# Mutations in a minibinder against glycine cleavage system H protein

A phenylalanine on a strand, flanked by glutamates, lay at the centre of the site on the target, the glycine cleavage system H protein from unclassified Candidatus Hydrogenedentes. All structures and outcomes described here were computed, not measured.

Target sequence: MNPDTLKYTEDHEWIVEQRGLYVVGITEYAVDELGEITFVELPEVGRRLERGEDAAVLESVKAASDVLCPVTGVVAEVNDILEMEPDLINRDTYGKGWILKLKDVNVEEYEELMDSRSYRGYLKTVE

Starting binder, 84 residues: GSIDFTDEQNLRFFRLVLRLIEKYGVMNRKVYEAVFVRLLKYVGEDYPEIKRLYDEGMNEKDDEKFFDLLKEALKIAIKFLESQ

In silico complex, binder last:
């Protein structure tokens, strides 16, 4: 996916609507902070998540990090490949490294999220 | 990044790893050797059987047997941490 077309959170998640589902992952900034990802804990399909709730956990040799749900919705799909190949998140961060897809999303929450330009500006403030 | 994990973090992580081994079987052994090291660090002094399983597993050449030993250690560690 093109990073310029995604929406972003202050917690370094990206999200985009594709064909009625909302695809979620983490940004290259978050990947760089974590290093090589060795384990992923995925949510159960069908679980309702509130915005800001823990959706998944990423483990690396350096740290564990929660993936926070960017918008309120229901888990429609998870990327089961990550259970076998968690480093896809490192290798294809905005593509095959997607983590979960949401349905029944609060669209107002999605529309409030940062675009790519705003996220790049935000990154300058957190160094 | 943190190099010290809480009992809650370890319990969650060990449960995840056990579930993955049970679902997929033999996986990338090098990555899972690090799980054994973590078990030893956080549970080994409280439960000496973990040390025995670690020594046996790290010397085991058969990956299938390595994962059997790791699963045993994970089950012991989970039960111990649940009792805390």
């Amino acid at each position: 996916m093109n990073p310029d077309t995604l929406k972003y959170t202050e917690d370094h998640e990206w999200i985009v609507e594709q064909r009625g589902l909302y695809v979620v992952g983490i940004t290259e900034y978050a990947v760089d902070e974590l290093g090589e990802i060795t384990f992923v804990e995925l949510p159960e399909v069908g679980r309702r998540l509130e915005r800001g709730e823990d959706a998944a956990v990423l483990e690396s040799v350096k740290a564990a990090s929660d993936v926070l749900c960017p918008v309120t919705g229901v888990v429609a799909e998870v990327n089961d490949i990550l259970e076998m190949e968690p480093d896809l998140i490192n290798r294809d961060t905005y593509g095959k490294g997607w983590i979960l897809k949401l349905k029944d999303v609060n669209v107002e929450e999605y529309e409030e999220l940062m675009d790519s330009r705003s996220y790049r500006g935000y990154l300058k403030t957190v160094e | 990044g943190s190099i010290d994990f809480t009992d809650e973090q370890n319990l969650r992580f060990f449960r995840l790893v056990l579930r993955l081994i049970e679902k997929y079987g033999v996986m990338n052994r090098k990555v899972y050797e690090a799980v054994f090291v973590r078990l030893l660090k956080y549970v080994g002094e409280d439960y000496p059987e973990i040390k025995r399983l670690y020594d046996e597993g790290m010397n085991e050449k058969d990956d299938e047997k390595f994962f059997d030993l790791l699963k045993e250690a994970l089950k012991i560690a989970i039960k111990f941490l649940e009792s805390q």

The binder surrounded target Phe39 with Phe13, Val17 and Leu20 from helix 1 and Val31, Tyr32 and Val35 from helix 2, while basic side chains paired with target Glu41, Glu59 and Glu83. Each variant was built on the best design so far, the incumbent. Residues below belong to the binder unless marked as the target's.

## Arg12Ile and Tyr24Asn

The variant with isoleucine in place of Arg12 and asparagine in place of Tyr24 was predicted to bind far worse than the incumbent. On helix 1, Arg12 had formed a salt bridge with target Glu41, while Tyr24 had hydrogen-bonded to target Glu83 and rested against target Met84. The variant could not be placed reliably, perhaps because isoleucine lacks charge and asparagine lacks reach.

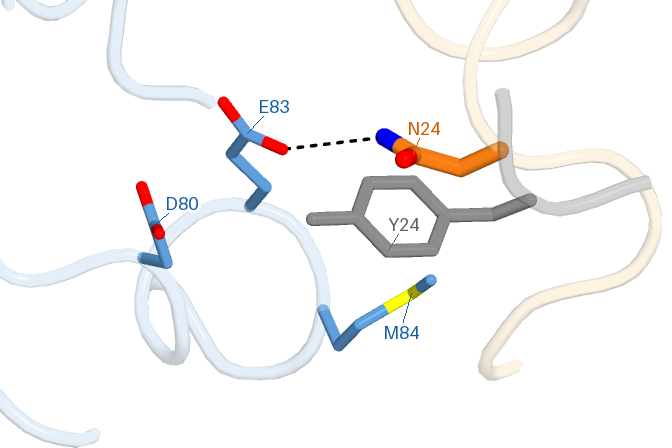
Asparagine (orange) in place of Tyr24 (gray), with target Asp80, Glu83 and Met84 (blue). The close-ups each come from a single predicted structure, whose polar contacts are dashed; the text goes by what most predictions agree on, which may be fewer bonds.

## Ser2Leu and Val31Asp

Introducing leucine in place of Ser2 and aspartate in place of Val31 greatly loosened the modelled grip. Ser2, in the N-terminal loop, had only grazed target Lys62, whereas Val31 had lain against target Thr38 and Phe39. No dependable complex emerged; a carboxylate may be unwelcome beside an aromatic ring on an acidic surface.

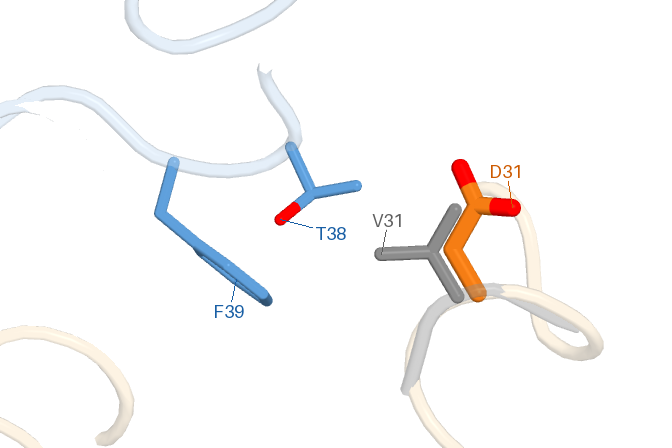
Aspartate in place of Val31, overlaid on the incumbent's pose, with target Thr38 and Phe39.

## Gly1Pro and Leu16Arg

With proline in place of Gly1 and arginine in place of Leu16, the predicted interaction was severely undermined. The terminal glycine had brushed target Lys62, and Leu16 on helix 1 had leaned on target Glu41. Arginine might seem suited to that glutamate, but the binder's position became uncertain, leaving the loss unexplained.

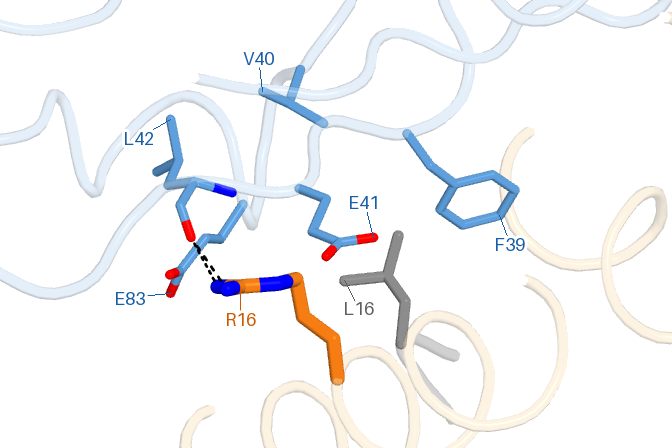
Arginine in place of Leu16, with target Phe39, Val40 and Glu41.

## Arg19Glu and Leu20Ile

Computed binding was far worse with glutamate in place of Arg19 and isoleucine in place of Leu20. On helix 1, Arg19 had paired with target Glu41, and Leu20 had touched target Phe39 and Glu83. Charge repulsion or altered branching could explain why no convincing arrangement was found.

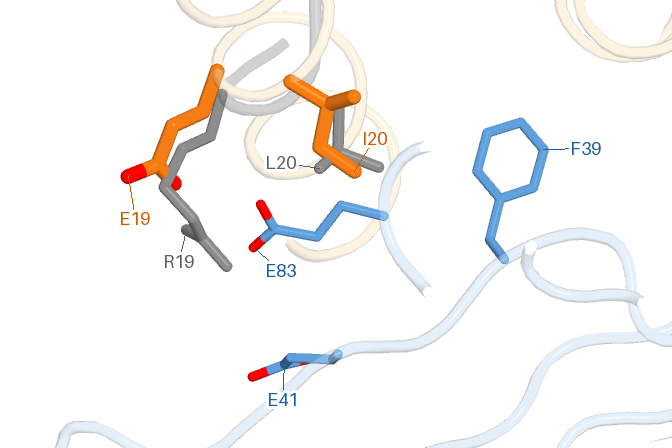
Glutamate in place of Arg19 and isoleucine in place of Leu20, with target Phe39, Glu41 and Glu83.

## Gln9Arg and Val37Ile

Grafting arginine in place of Gln9 and isoleucine in place of Val37 onto the incumbent improved its predicted grip. Neither original residue had consistently reached the target. Arg9 on helix 1 now formed a salt bridge with target Asp66, while Ile37 on helix 2 remained unengaged. The charge pair was the likelier cause, although it was not tested alone. Both mutations were carried forward.

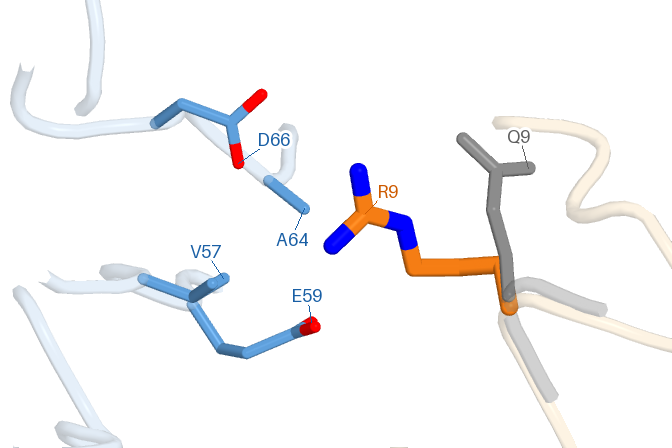
Arginine in place of Gln9, with target Val57, Glu59, Ala64 and Asp66.

## Tyr32Arg and Val35Thr

Arginine in place of Tyr32 and threonine in place of Val35 badly undermined the modelled interaction. Both original side chains had helped enclose target Phe39. The variant had no trustworthy placement, suggesting that more polar residues made a poorer wall around the ring.

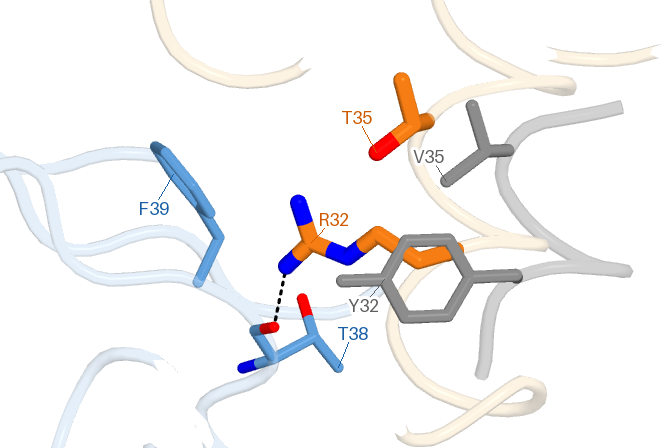
Arginine in place of Tyr32 and threonine in place of Val35, with target Thr38 and Phe39.

## Lys23Phe and Val31Thr

The variant with phenylalanine in place of Lys23 and threonine in place of Val31 was expected to bind far worse. The salt bridge from Lys23 on helix 1 to target Glu83 disappeared, and phenylalanine found no lasting partner. Thr31 retained valine's contacts with target Thr38 and Phe39, so the lost charge seemed the likelier cost, though the added hydroxyl may have contributed.

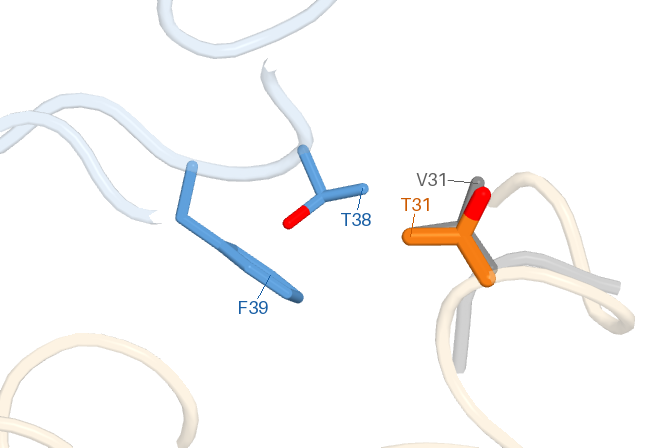
Threonine in place of Val31, with target Thr38 and Phe39.

## Tyr24Ile and Tyr32Met

Putting isoleucine in place of Tyr24 and methionine in place of Tyr32 sharply loosened the computed grip. Tyr24 had engaged target Glu83 and Met84, and Tyr32 target Phe39. The binding mode was unresolved, but hydrophobicity alone apparently could not replace both aromatic side chains.

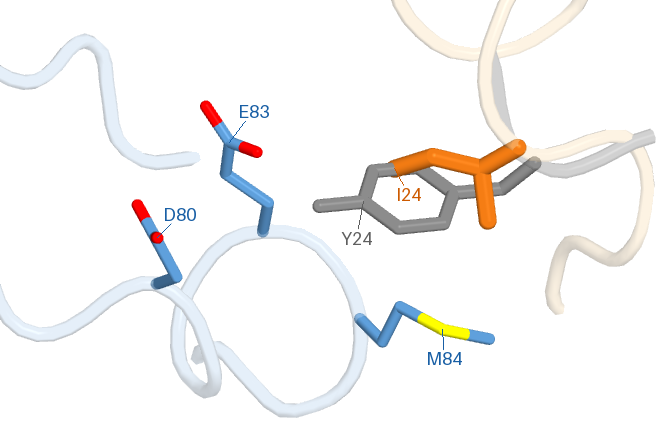
Isoleucine in place of Tyr24, overlaid on the incumbent's pose, with target Asp80, Glu83 and Met84.

## Ile3Leu and Phe13Trp

With leucine in place of Ile3 and tryptophan in place of Phe13, the predicted interaction was greatly weakened. Leu3 lost the loop's contacts with target Lys62 and Ala63. Trp13 kept phenylalanine's partners, target Phe39 and Glu59, but Arg9 parted from target Asp66 and Leu20 from target Phe39. The larger ring or the released loop may have shifted helix 1.

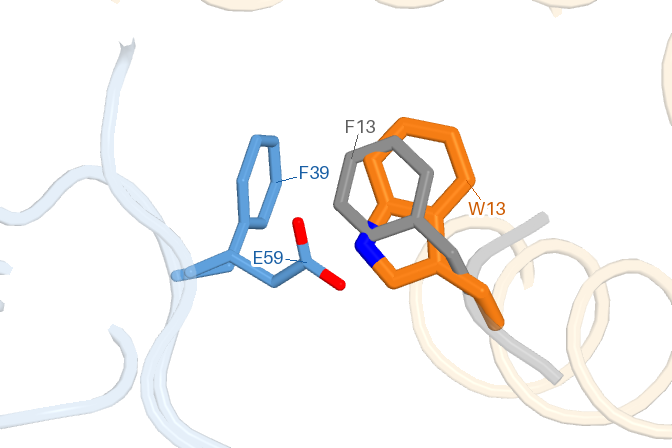
Tryptophan in place of Phe13, with target Phe39 and Glu59.

## Leu16Asp and Arg19Lys

Modelled binding fell far below the incumbent's with aspartate in place of Leu16 and lysine in place of Arg19. Leu16 had rested on target Glu41, which Arg19 by then only skimmed. No reliable complex was obtained; since lysine preserved the charge, repulsion between Asp16 and that glutamate was the more plausible cause.

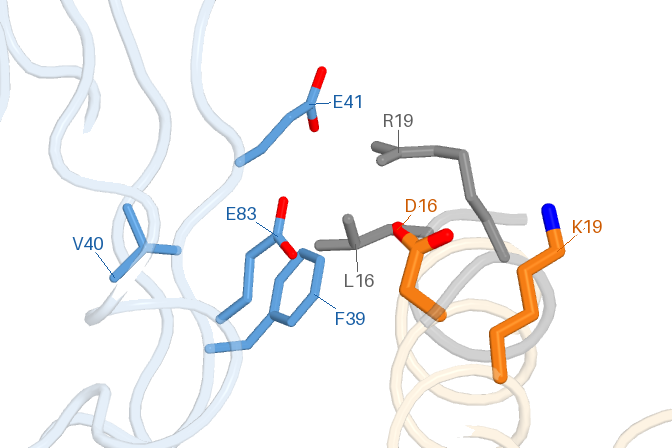
Aspartate in place of Leu16 and lysine in place of Arg19, with target Phe39, Glu41 and Glu83.

## Ser2Phe and Val31Arg

Introducing phenylalanine in place of Ser2 and arginine in place of Val31 tightened the predicted grip. Where serine had made no stable contact, Phe2 settled against target Glu33, Leu34 and Ala63. Arg31 kept valine's contact with target Phe39, reached target Pro86, and hydrogen-bonded to the backbone of target Thr38 and Glu83. Arginine can fill both roles, having a nonpolar stem and a tip that donates hydrogen bonds.

Elsewhere, the Gly1 backbone gained hydrogen bonds to target Ser65 and Asp66, and Phe5 met target Ala64, while Arg9 lost its bridge to target Asp66. Neither mutation could be credited alone, and both were carried forward.

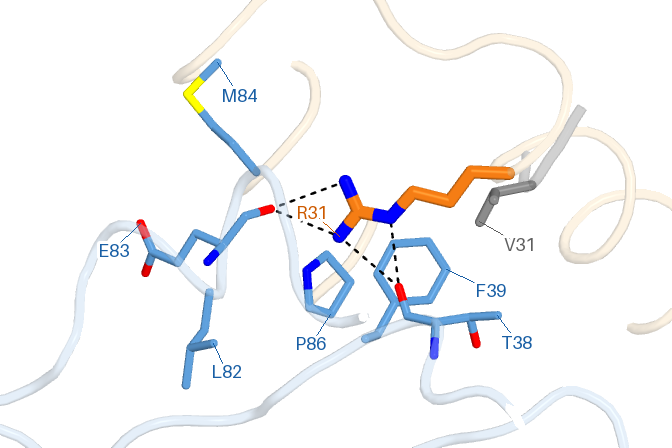
Arginine in place of Val31, with target Thr38, Phe39, Glu83 and Pro86.

## Phe13Leu and Arg31Gln

Leucine in place of Phe13 and glutamine in place of Arg31 strongly undermined the computed interaction. Leu13 still touched target Phe39 and Glu59. Gln31 held target Thr38 and Phe39 but lost target Glu83 and Pro86. Arg9 traded target Glu41 for target Asp66, whose backbone bond to Gly1 was lost. The smaller side chains probably filled the site less completely.

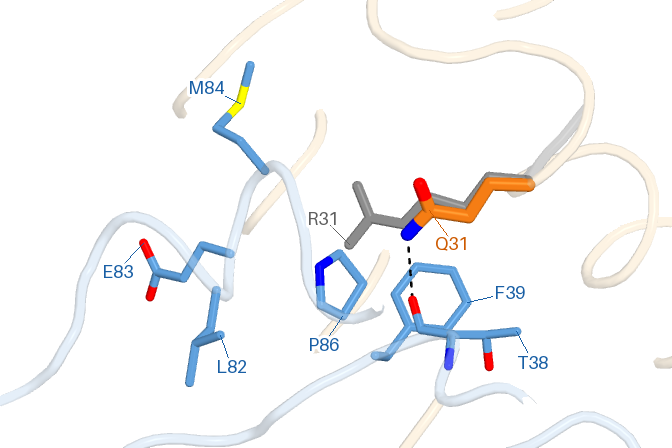
Glutamine in place of Arg31, with target Thr38, Phe39, Glu83 and Pro86.

## Phe2Leu and Val35Tyr

The variant with leucine in place of Phe2 and tyrosine in place of Val35 was predicted to bind far worse. Phe2 had covered target Glu33, Leu34 and Ala63, and Val35 had bordered target Phe39. The variant's placement was uncertain; leucine may have covered too little, or tyrosine may have crowded the central ring.

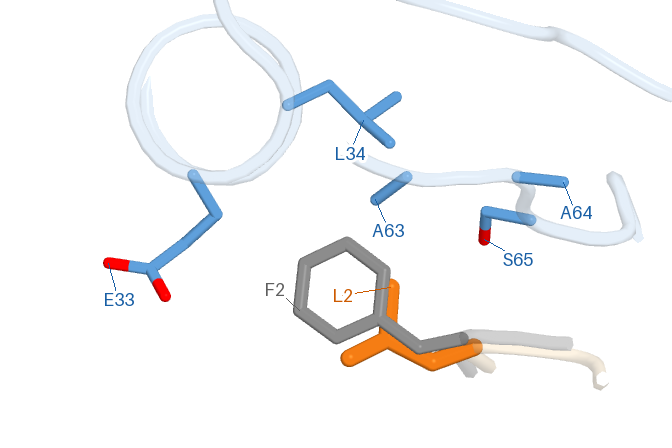
Leucine in place of Phe2, with target Glu33, Leu34 and Ala63.

## Arg12Leu and Tyr24Ile

Putting leucine in place of Arg12 and isoleucine in place of Tyr24 greatly loosened the modelled grip. Leu12 gave up the salt bridge to target Glu41, while Ile24 kept target Met84 but lost target Glu83. Both mutations deprived a target carboxylate of a polar partner, which likely explained the decline.

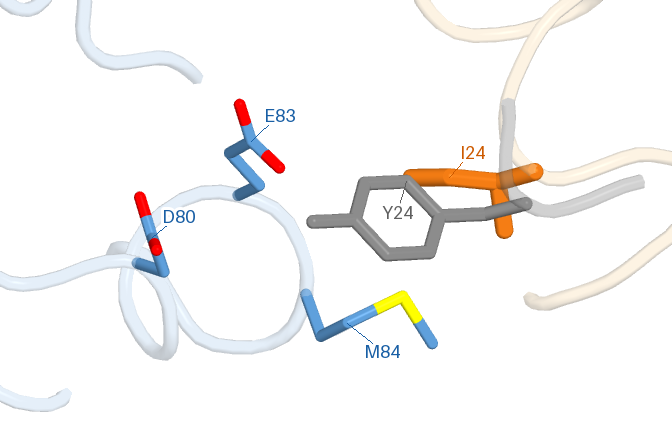
Isoleucine in place of Tyr24, with target Asp80, Glu83 and Met84.

## Ile3Val and Arg38His

With valine in place of Ile3 and histidine in place of Arg38, the expected interaction was much weaker. Val3 preserved the backbone hydrogen bond and packing with target Ala64 but no longer reached target Ser65 and Asp66. On helix 2, the shorter, mostly neutral histidine lost the salt bridge to target Glu59. Either loss could have mattered, and Arg9 again exchanged target Glu41 for target Asp66.

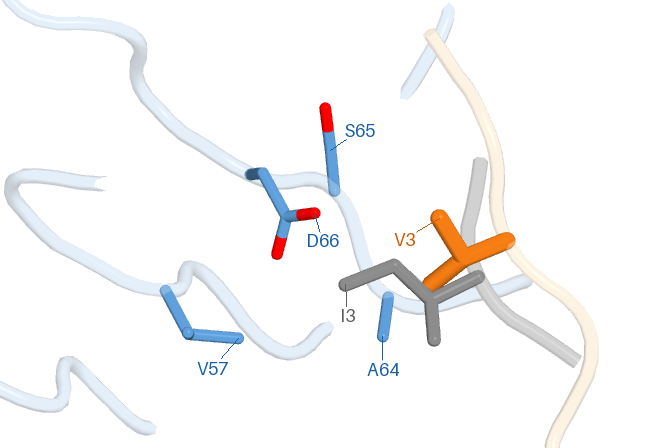
Valine in place of Ile3, with target Ala64, Ser65 and Asp66.

## Arg9Thr and Tyr24Met

Predicted binding was far worse with threonine in place of Arg9 and methionine in place of Tyr24. In the incumbent, Arg9 bridged target Glu41 and Glu59 and touched target Val57; threonine kept none of these contacts. Met24 still lay against target Glu83 and Met84 but lacked tyrosine's hydrogen bond. The lost polar contacts were the probable cause.

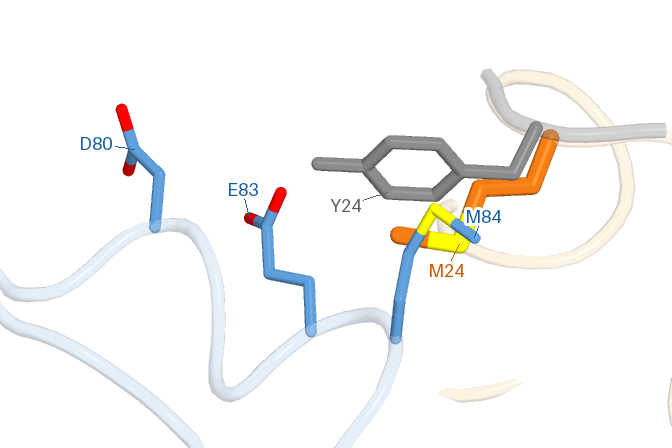
Methionine in place of Tyr24, with target Asp80, Glu83 and Met84.

## Final design and target preferences

The best design had phenylalanine in place of Ser2, arginine in place of both Gln9 and Val31, and isoleucine in place of Val37. Its interface was modelled with confidence, and its predicted binding was far better than the starting design's.

Final sequence: GFIDFTDERNLRFFRLVLRLIEKYGVMNRKRYEAVFIRLLKYVGEDYPEIKRLYDEGMNEKDDEKFFDLLKEALKIAIKFLESQ

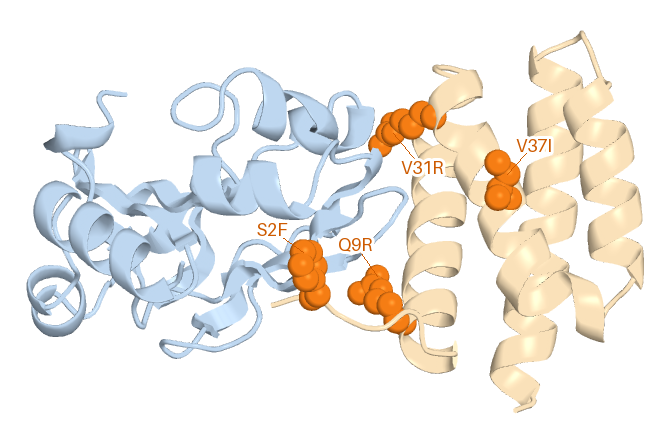
The final complex, with the target pale blue, the binder pale orange and the side chains changed from the start as orange spheres.

Because mutations came in pairs, preferences at single positions remained inferences. The predictions favored a close-fitting, largely nonpolar enclosure for target Phe39, built from Phe13, Val17, Leu20, Tyr32 and Val35, with Leu16 alongside. Around it, they favored long basic side chains at positions 9, 12, 23 and 38, facing target Glu41, Glu59 and Glu83. Tyr24 and Arg31 each combined packing with hydrogen bonding, and Phe2 and Ile3 extended the interface to target Leu34 and the target stretch from Ala63 to Asp66.

The predictions disfavored variants that put acidic residues at positions 16, 19 or 31, removed the basic partners of the target glutamates, replaced Tyr24, or changed the size or polarity of Phe13, Tyr32 or Val35.